Editing an antibody Fv against TonB from Sphingomonadales

An arginine on one helix of the energy transducer TonB from Sphingomonadales lay within reach of an acidic, an aliphatic and an aromatic side chain of the starting antibody Fv. All structures and outcomes described here were computed, with no affinity measurements behind them.

The target sequence, possibly a single domain, was: MSSALELYRAALWRQIDAHRPRGVTMRGTAMIRFRLSPDGALIEATVSRTSGLIQLDKIALRSVRQAAPFPQAPAGIADTQLTFEIPINFR

The starting binder was: VH: EVQLVESGGGLMRPGGSLKLSCAASGFTFSSYRMSWVRQTPEKRLEWVAYIRYDGKYKYYADTEKGRFTISRDNAKNTLYLQLSSLKIEDTAMYYCVRINTKYLYFDYWGQGTSVTVSS VL: DIKMTQSPSSMYASLGERVTFTCKASQDTDGPVSWFQQRPGKSPKTLIYRTSNLADGVPSRFSGSGSGQDYSLTISSLEYEDMGVYFCLQHLYLRYTFGGGTKLELK

Folding the sequences together gives this model.
Amino acid sequence: MSSALELYRAALWRQIDAHRPRGVTMRGTAMIRFRLSPDGALIEATVSRTSGLIQLDKIALRSVRQAAPFPQAPAGIADTQLTFEIPINFR
Amino acid sequence: EVQLVESGGGLMRPGGSLKLSCAASGFTFSSYRMSWVRQTPEKRLEWVAYIRYDGKYKYYADTEKGRFTISRDNAKNTLYLQLSSLKIEDTAMYYCVRINTKYLYFDYWGQGTSVTVSS
Amino acid sequence: DIKMTQSPSSMYASLGERVTFTCKASQDTDGPVSWFQQRPGKSPKTLIYRTSNLADGVPSRFSGSGSGQDYSLTISSLEYEDMGVYFCLQHLYLRYTFGGGTKLELK
């Protein structure tokens, strides 16, 4: 259960990371909270902790939105467990 | 060639029920998410419902909550929409629509079937 | 829900003219915006997906652009067969909302 959810979260992170734009010169970390349907569709996404830069926060949020849709959730995961919070780092 | 052919529309009274069908061909139907979209007499387009390729997840526009049921039979390559408790404002052309698997946009539209609800 | 606003509701243009349709979202959509053409008496046909990608079989005179809340569809040189109504659509969060459409009529 926990292992399946951890593997799923890692897959979500990789997919989001692949949609981060290249060439961003600003530095910082935004935390994005997002919720998925069991189908893997993005239901909502918000900035849960700002990087301190509005433009960087928007880029982070866009990366999550553009990565959708995600893989369907593993069997046995309750809908209440399909809310994730992932750091988007710009170094 | 992708083809989507709707049928089952007609003239109905308020409170009635009707089941629309969409026959799909030219693609692997069981691999695609599907949707119903309607066009009102005022020509507004309104999304109605969505169904996953396996039929296990379904989503509805808020205005249709509880009155319509989307379903599919992958063995028959057929999409369905059960309309219940019909209202005059349900009068529209109903389109069967295929959803692109990668980006979830509407990629092919059927010909439409007309539903008229009047007293 | 994200509202999509198209204006004007109709426009006139001459053959060969460049024509641009606009659509404004009530909030940032970040790209899942499509455009459709509906010729008189026909069902809608998908022209553009994900803001700027041309759907299969659509002539190259059609193009799409936009970001944030502002999106557009352009016909580089109007042809007779382009008469009809043009709709935008957004589907951020798997919630599909259409614009009201812009009717294109030839002068």
């Amino acid at each position: 259960m926990s292992s399946a959810l951890e593997l799923y979260r890692a897959a979500l992170w990789r997919q989001i990371d692949a949609h981060r734009p290249r060439g961003v010169t600003m530095r910082g970390t935004a935390m994005i909270r997002f919720r998925l349907s069991p189908d893997g569709a993005l239901i909502e996404a918000t900035v849960s902790r700002t990087s301190g830069l509005i433009q960087l926060d928007k880029i982070a949020l866009r990366s999550v939105r553009q990565a959708a849709p995600f893989p369907q959730a593993p069997a046995g995961i309750a809908d209440t467990q399909l809310t994730f919070e992932i750091p988007i780092n710009f170094r | 060639e992708v083809q989507l052919v709707e049928s089952g529309g007609g003239l109905m009274r308020p409170g009635g029920s009707l089941k629309l069908s969409c026959a799909a061909s030219g693609f692997t139907f069981s691999s695609y998410r599907m949707s119903w979209v309607r066009q009102t007499p005022e020509k507004r387009l309104e999304w109605v419902a969505y169904i996953r390729y396996d039929g296990k997840y379904k989503y509805y526009a808020d205005t249709e909550k509880g009155r319509f049921t989307i379903s599919r039979d992958n063995a028959k390559n057929t999409l369905y929409l059960q309309l219940s408790s019909l209202k005059i404002e349900d009068t529209a052309m109903y389109y069967c629509v295929r959803i692109n698997t990668k980006y979830l946009y509407f990629d092919y539209w059927g010909q439409g079937t007309s539903v008229t609800v009047s007293s | 829900d994200i509202k999509m606003t198209q204006s004007p509701s109709s426009m006139y243009a001459s053959l060969g003219e460049r024509v641009t349709f606009t659509c404004k979202a009530s909030q940032d959509t970040d790209g899942p915006v499509s455009w459709f053409q509906q010729r008189p008496g026909k069902s809608p046909k998908t022209l553009i997906y994900r803001t700027s990608n041309l759907a299969d079989g659509v002539p190259s005179r059609f193009s799409g652009s936009g970001s944030g809340q502002d999106y557009s569809l352009t016909i580089s040189s109007l042809e007779y067969e382009d008469m009809g109504v043009y709709f935008c659509l957004q589907h951020l969060y798997l919630r599909y909302t259409f614009g009201g459409g812009t009717k294109l009529e030839l002068k």

Numbering ran sequentially along each chain, without an antibody scheme; binder residues carry a VH or VL prefix. The light chain faced that arginine, target R65, and the strand from I43 to A45, while the heavy chain lay against the loop around target D39. Each round was made from, and compared with, the running best.

The first round combined VH R33→Y + VL D28→F + VL L92→I. VH R33 had formed a salt bridge with target D39, while VL D28 grazed target R65 and VL L92 rested against it. Our model estimated that these edits greatly diminished binding. No reliable pose emerged, and the lost charge pair was only one possible cause.

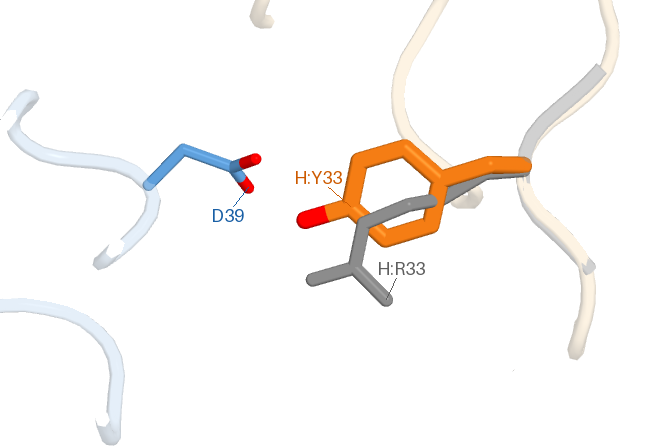
VH R33→Y overlaid on the earlier pose near target D39, with the old side chain gray, the new one orange and the target blue. Each close-up shows one of several predicted models, with close polar atoms joined by dashes; the discussion ignores those that don't recur across predictions.

The next round tried VH R33→Y + VL L92→G + VL Y93→S. Alongside the contacts of VH R33 and VL L92, VL Y93 had covered target L42 to A45, hydrogen bonding to the A45 backbone and to R65. Once these edits were introduced, the binder was predicted to be much weaker. It could not be placed confidently, plausibly because it had shed both a charge and considerable packing surface.

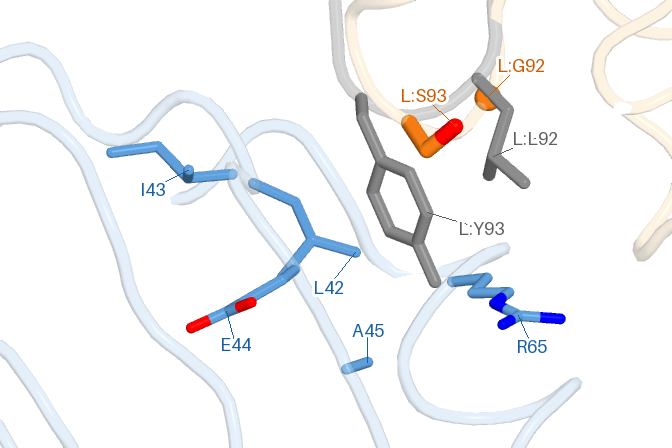
VL Y93→S and VL L92→G beside target L42 to A45 and R65.

VH R33→A alone then removed the side chain paired with target D39. Edited this way, the binder was expected to bind far less strongly. The pose became uncertain, suggesting that the starting interface depended on this salt bridge.

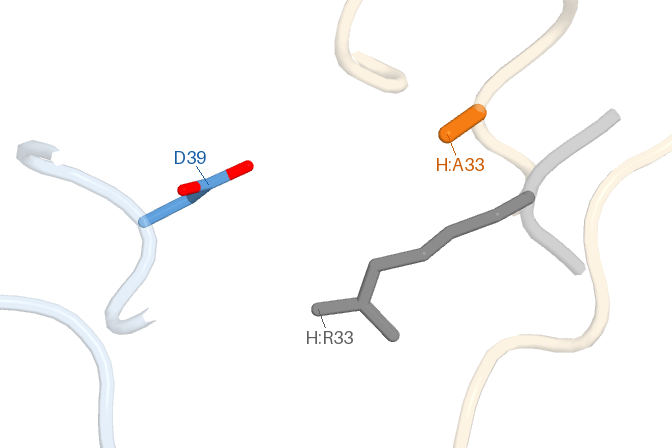
VH R33→A beside target D39.

VL L92→E replaced the CDR-L3 leucine lying against target R65. With this edit, the modelled binder gripped the target much worse. No dependable pose remained. Although glutamate can pair with arginine, this position may have needed nonpolar contact with the arginine's aliphatic stem.

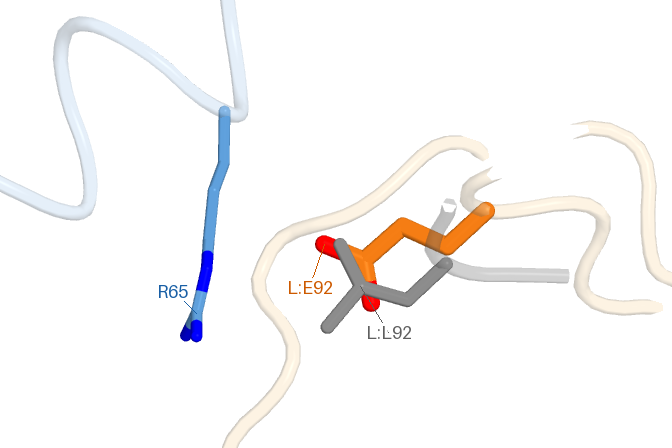
VL L92→E beside target R65.

VL L92→F put an aromatic ring in place of the same leucine next to target R65. Our model estimated a steep fall in binding. Again the complex was unresolved, implying that leucine's size and shape mattered as well as its hydrophobicity.

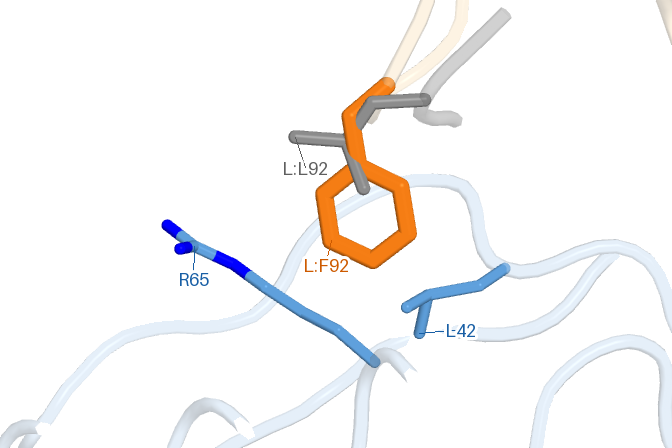
VL L92→F beside target L42 and R65.

Then came VH R52→G + VL L92→F + VL Y93→F. VH R52 had touched target D39 and hydrogen bonded to Q72, while the two VL residues met R65 and the strand. The result was a far weaker predicted binder. It had no trustworthy pose, and since VL L92→F had done as much alone, little could be inferred about the others.

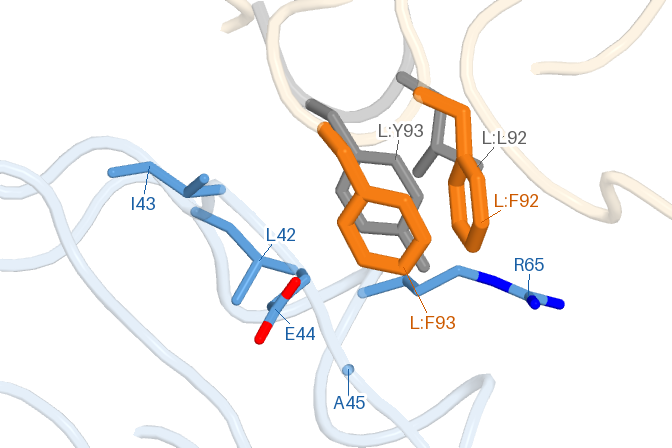
VL Y93→F and VL L92→F beside target L42 to A45 and R65.

VL Y93→W enlarged the ring spanning the target strand and bonding to A45 and R65. The edited binder was expected to bind much less strongly. No pose was secure; the indole probably fitted poorly and could not reproduce the tyrosine's hydrogen bonds.

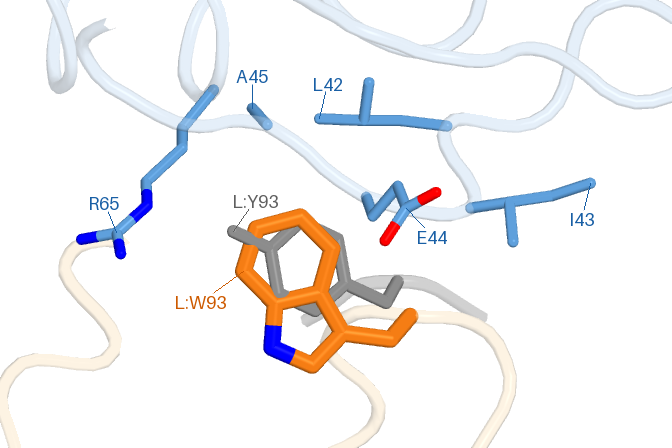
VL Y93→W beside target L42 to A45 and R65.

In CDR-H3, VH L104→F changed a leucine that had leaned on target P69. With this edit, the modelled binder gripped the target better. The phenylalanine kept P69 and also reached D39 and A41, apparently bridging two target loops with its broader face. This variant became the running best.

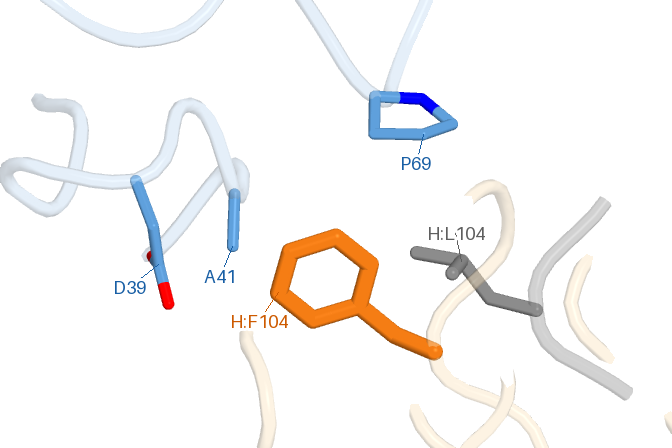
VH L104→F among target D39, A41 and P69.

VH Y53→F removed the hydroxyl from a CDR-H2 tyrosine that had hydrogen bonded to target Q72. Our model estimated that binding was essentially unchanged. The ring only brushed D39 and Q72, so the bond seemed dispensable. The edit was not retained.

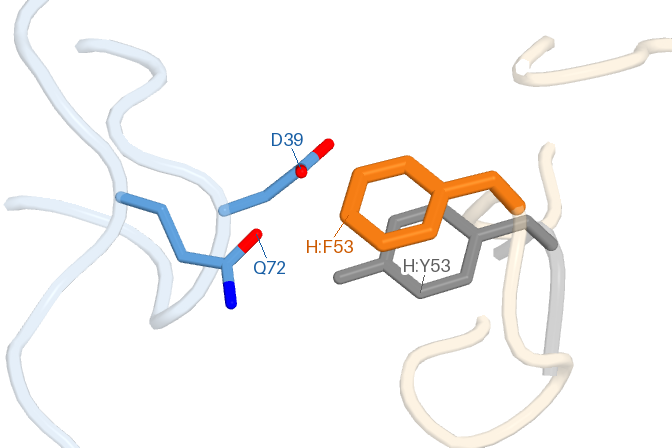
VH Y53→F near target D39 and Q72.

VH Y53→F + VH Y59→F + VL Y93→F removed three hydroxyls together. These tyrosines had, respectively, bonded to target Q72, grazed I43, and bonded to A45 and R65. Once so edited, the binder was predicted to be weaker. VL F93 still covered the strand but lost both hydrogen bonds, VH F59 made no lasting contact, and VH F53 skimmed D39. The bonds lost from VL Y93 were the likeliest cause, though that edit was not isolated.

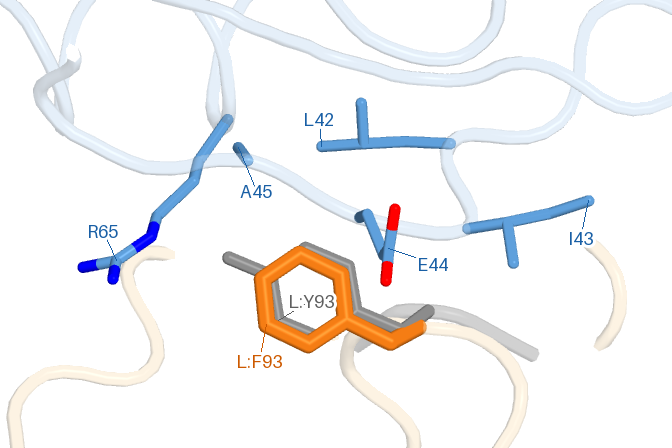
VL Y93→F beside target L42 to A45 and R65.

VH R33→A was next applied with VH F104 present, where the arginine both lay against target D39 and paired with its charge. This variant was expected to bind about as strongly as the running best, which stood. The alanine made no steady contact, while VL D28 gained a backbone hydrogen bond with target R65. Unlike in the starting design, the loss was tolerated, perhaps because VH F104 also held the D39 loop.

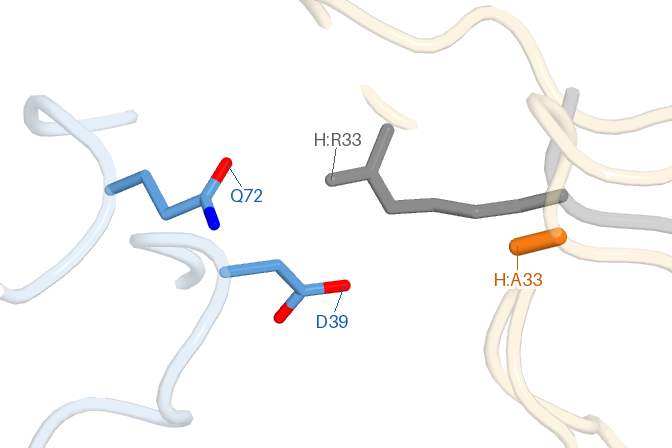
VH R33→A near target D39 and Q72.

The following round combined VH Y57→T + VH Y103→H + VH F104→L. VH Y57 had rested on target S37 and P38, VH Y103 had grazed P69, and VH F104 had spanned D39, A41 and P69. With these edits, the modelled grip improved. VH T57 had no steady contact, VH H103 grazed P69, and the restored VH L104 only brushed A41. The pose shifted, however. VH R33 gained a hydrogen bond to target S37, VH R52 a salt bridge with D79, and VH Y53 contact with D39, which lost its packing against both arginines and its bond to VH Y50. The gain probably came from this reseating, though no single edit could be credited. This design became the running best.

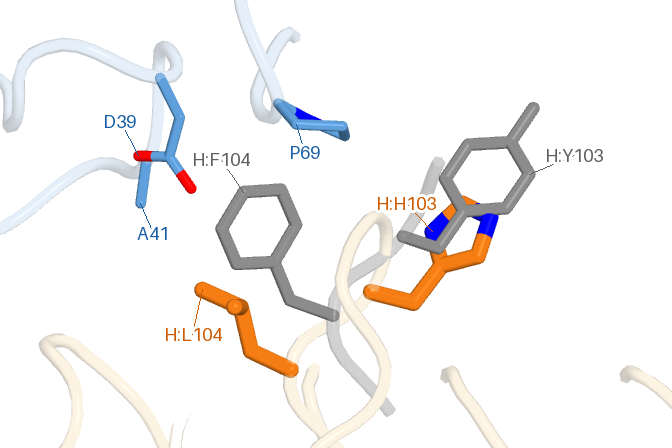
VH F104→L and VH Y103→H near target D39, A41 and P69.

VH T57→R + VH K102→P + VL D28→E came next. VH T57 had lacked a steady partner, VH K102 had grazed target P69, and VL D28 had a backbone hydrogen bond with R65. Our model estimated that these edits sharply diminished binding. No credible pose was found; proline might have distorted CDR-H3, but the edits could not be separated here.

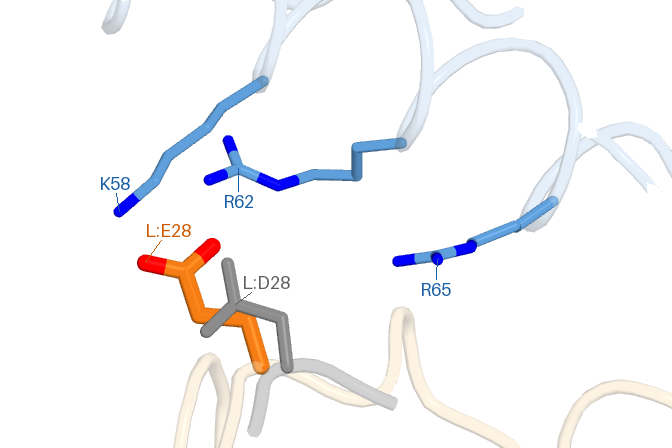
VL D28→E overlaid on the earlier pose near target K58, R62 and R65.

VH T57→R was then tested alone, replacing a threonine that stood largely clear of the target. The predicted binder became far weaker. Its placement was uncertain, so this edit could have accounted for the preceding loss. Existing contacts offered no explanation, although added positive charge near VH R52 may have been unfavorable.

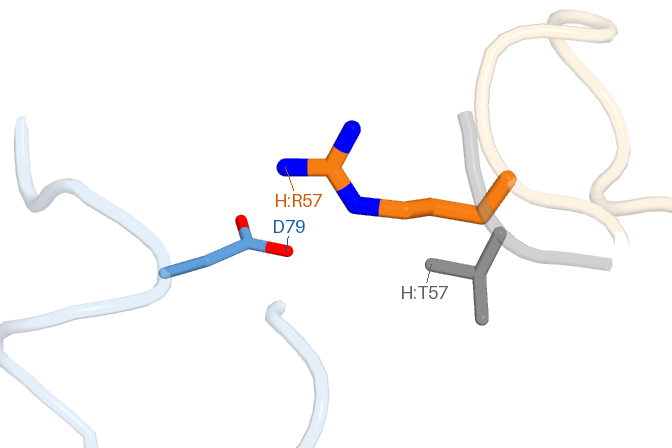
VH T57→R overlaid on the earlier pose near target D79.

Another round made VH Y53→L + VL D30→G + VL R50→Q. VH Y53 had lain against target D39, VL D30 had formed salt bridges with R62 and R65, and VL R50 had hydrogen bonded to the backbone of Q66 and A68. This variant was expected to bind far less strongly. It lacked a reliable pose, plausibly because two polar anchors at the helix went at once.

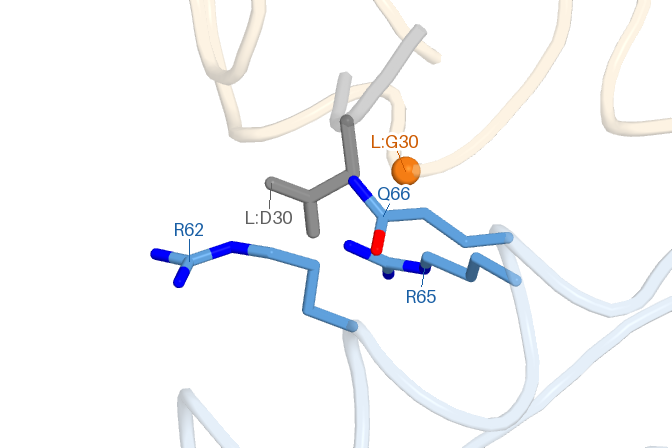
VL D30→G beside target R62, R65 and Q66.

In VH R33→A + VL D28→E + VL A55→L, the old residues had respectively held target S37 and D39, bonded through the backbone with R65, and made no steady contact. With these edits, the modelled binder gripped much worse. VL E28 formed a salt bridge with target R62, but neither VH A33 nor VL L55 engaged the target, and VH R52 left D79 for D39. VH R33 may have mattered again without VH F104, although the other edits could have contributed.

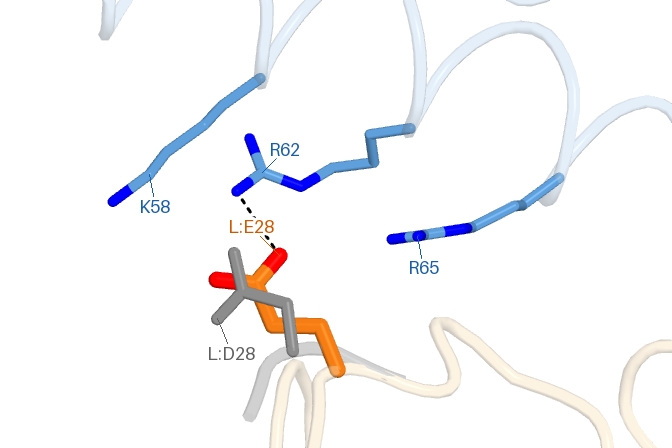
VL D28→E beside target K58, R62 and R65.

VH R33→A + VL L92→Y + VL Y93→D altered the residues holding target S37 and D39, R65, and the strand. Our model estimated a large loss of binding. No pose could be trusted, consistent with the earlier sensitivity of all three positions.

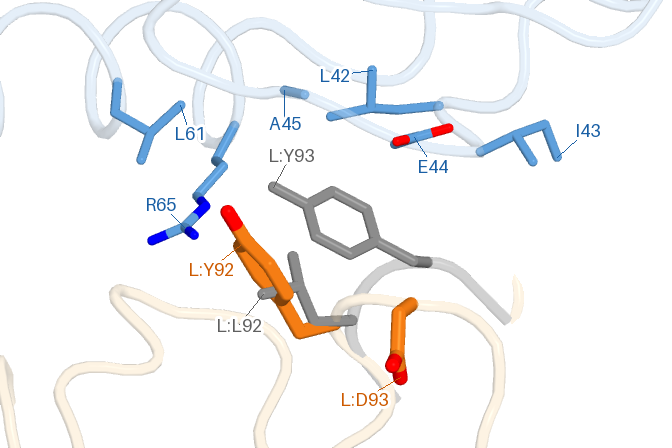
VL Y93→D and VL L92→Y overlaid on the earlier pose near target L42 to A45, L61 and R65.

VH R52→S + VH Y53→M + VH H103→I replaced residues that had paired with target D79, rested on D39 and grazed P69. The binder was predicted to be neither tighter nor weaker, and the edits were not kept. In a shifted pose, only VH S52 of the three met the target, at D39. VH Y50 lay against and hydrogen bonded to D39, and VH R33 traded S37 for the D39 backbone, while VL R50 lost its bonds to Q66 and A68. Gains and losses seemingly cancelled.

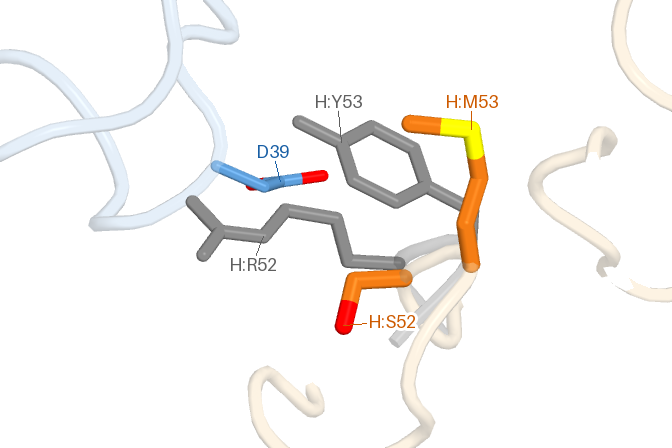
VH R52→S and VH Y53→M near target D39, with the old binder overlaid on the new pose.

The overall best came from the twelfth round and differed from the start only by VH Y57→T + VH Y103→H. Its predicted binding was far better than the starting design's, with moderate confidence in the interface.

Its sequence was: VH: EVQLVESGGGLMRPGGSLKLSCAASGFTFSSYRMSWVRQTPEKRLEWVAYIRYDGKTKYYADTEKGRFTISRDNAKNTLYLQLSSLKIEDTAMYYCVRINTKHLYFDYWGQGTSVTVSS VL: DIKMTQSPSSMYASLGERVTFTCKASQDTDGPVSWFQQRPGKSPKTLIYRTSNLADGVPSRFSGSGSGQDYSLTISSLEYEDMGVYFCLQHLYLRYTFGGGTKLELK

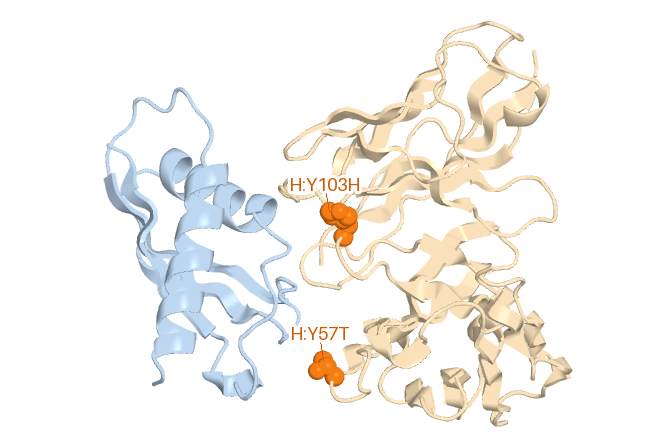
The final complex, with the target pale blue, the binder pale orange and side chains differing from the start as orange spheres.

The predictions favored surrounding target R65 with leucine at VL 92, tyrosine at VL 93 for both strand packing and hydrogen bonds, and aspartate at VL 30, which also paired with R62. Arginine at VL 50 added backbone bonds, though neither it nor VL D30 was tested alone. Target D39 favored arginine at VH 33, whose loss was tolerated only alongside phenylalanine at VH 104. The heavy chain otherwise allowed several arrangements, with VH 52 and VH 53 replaceable and the best pose pairing a small VH T57 with VH H103. The modelled outcomes argued against acidic or aromatic residues at VL 92, tryptophan at VL 93, and arginine at VH 57.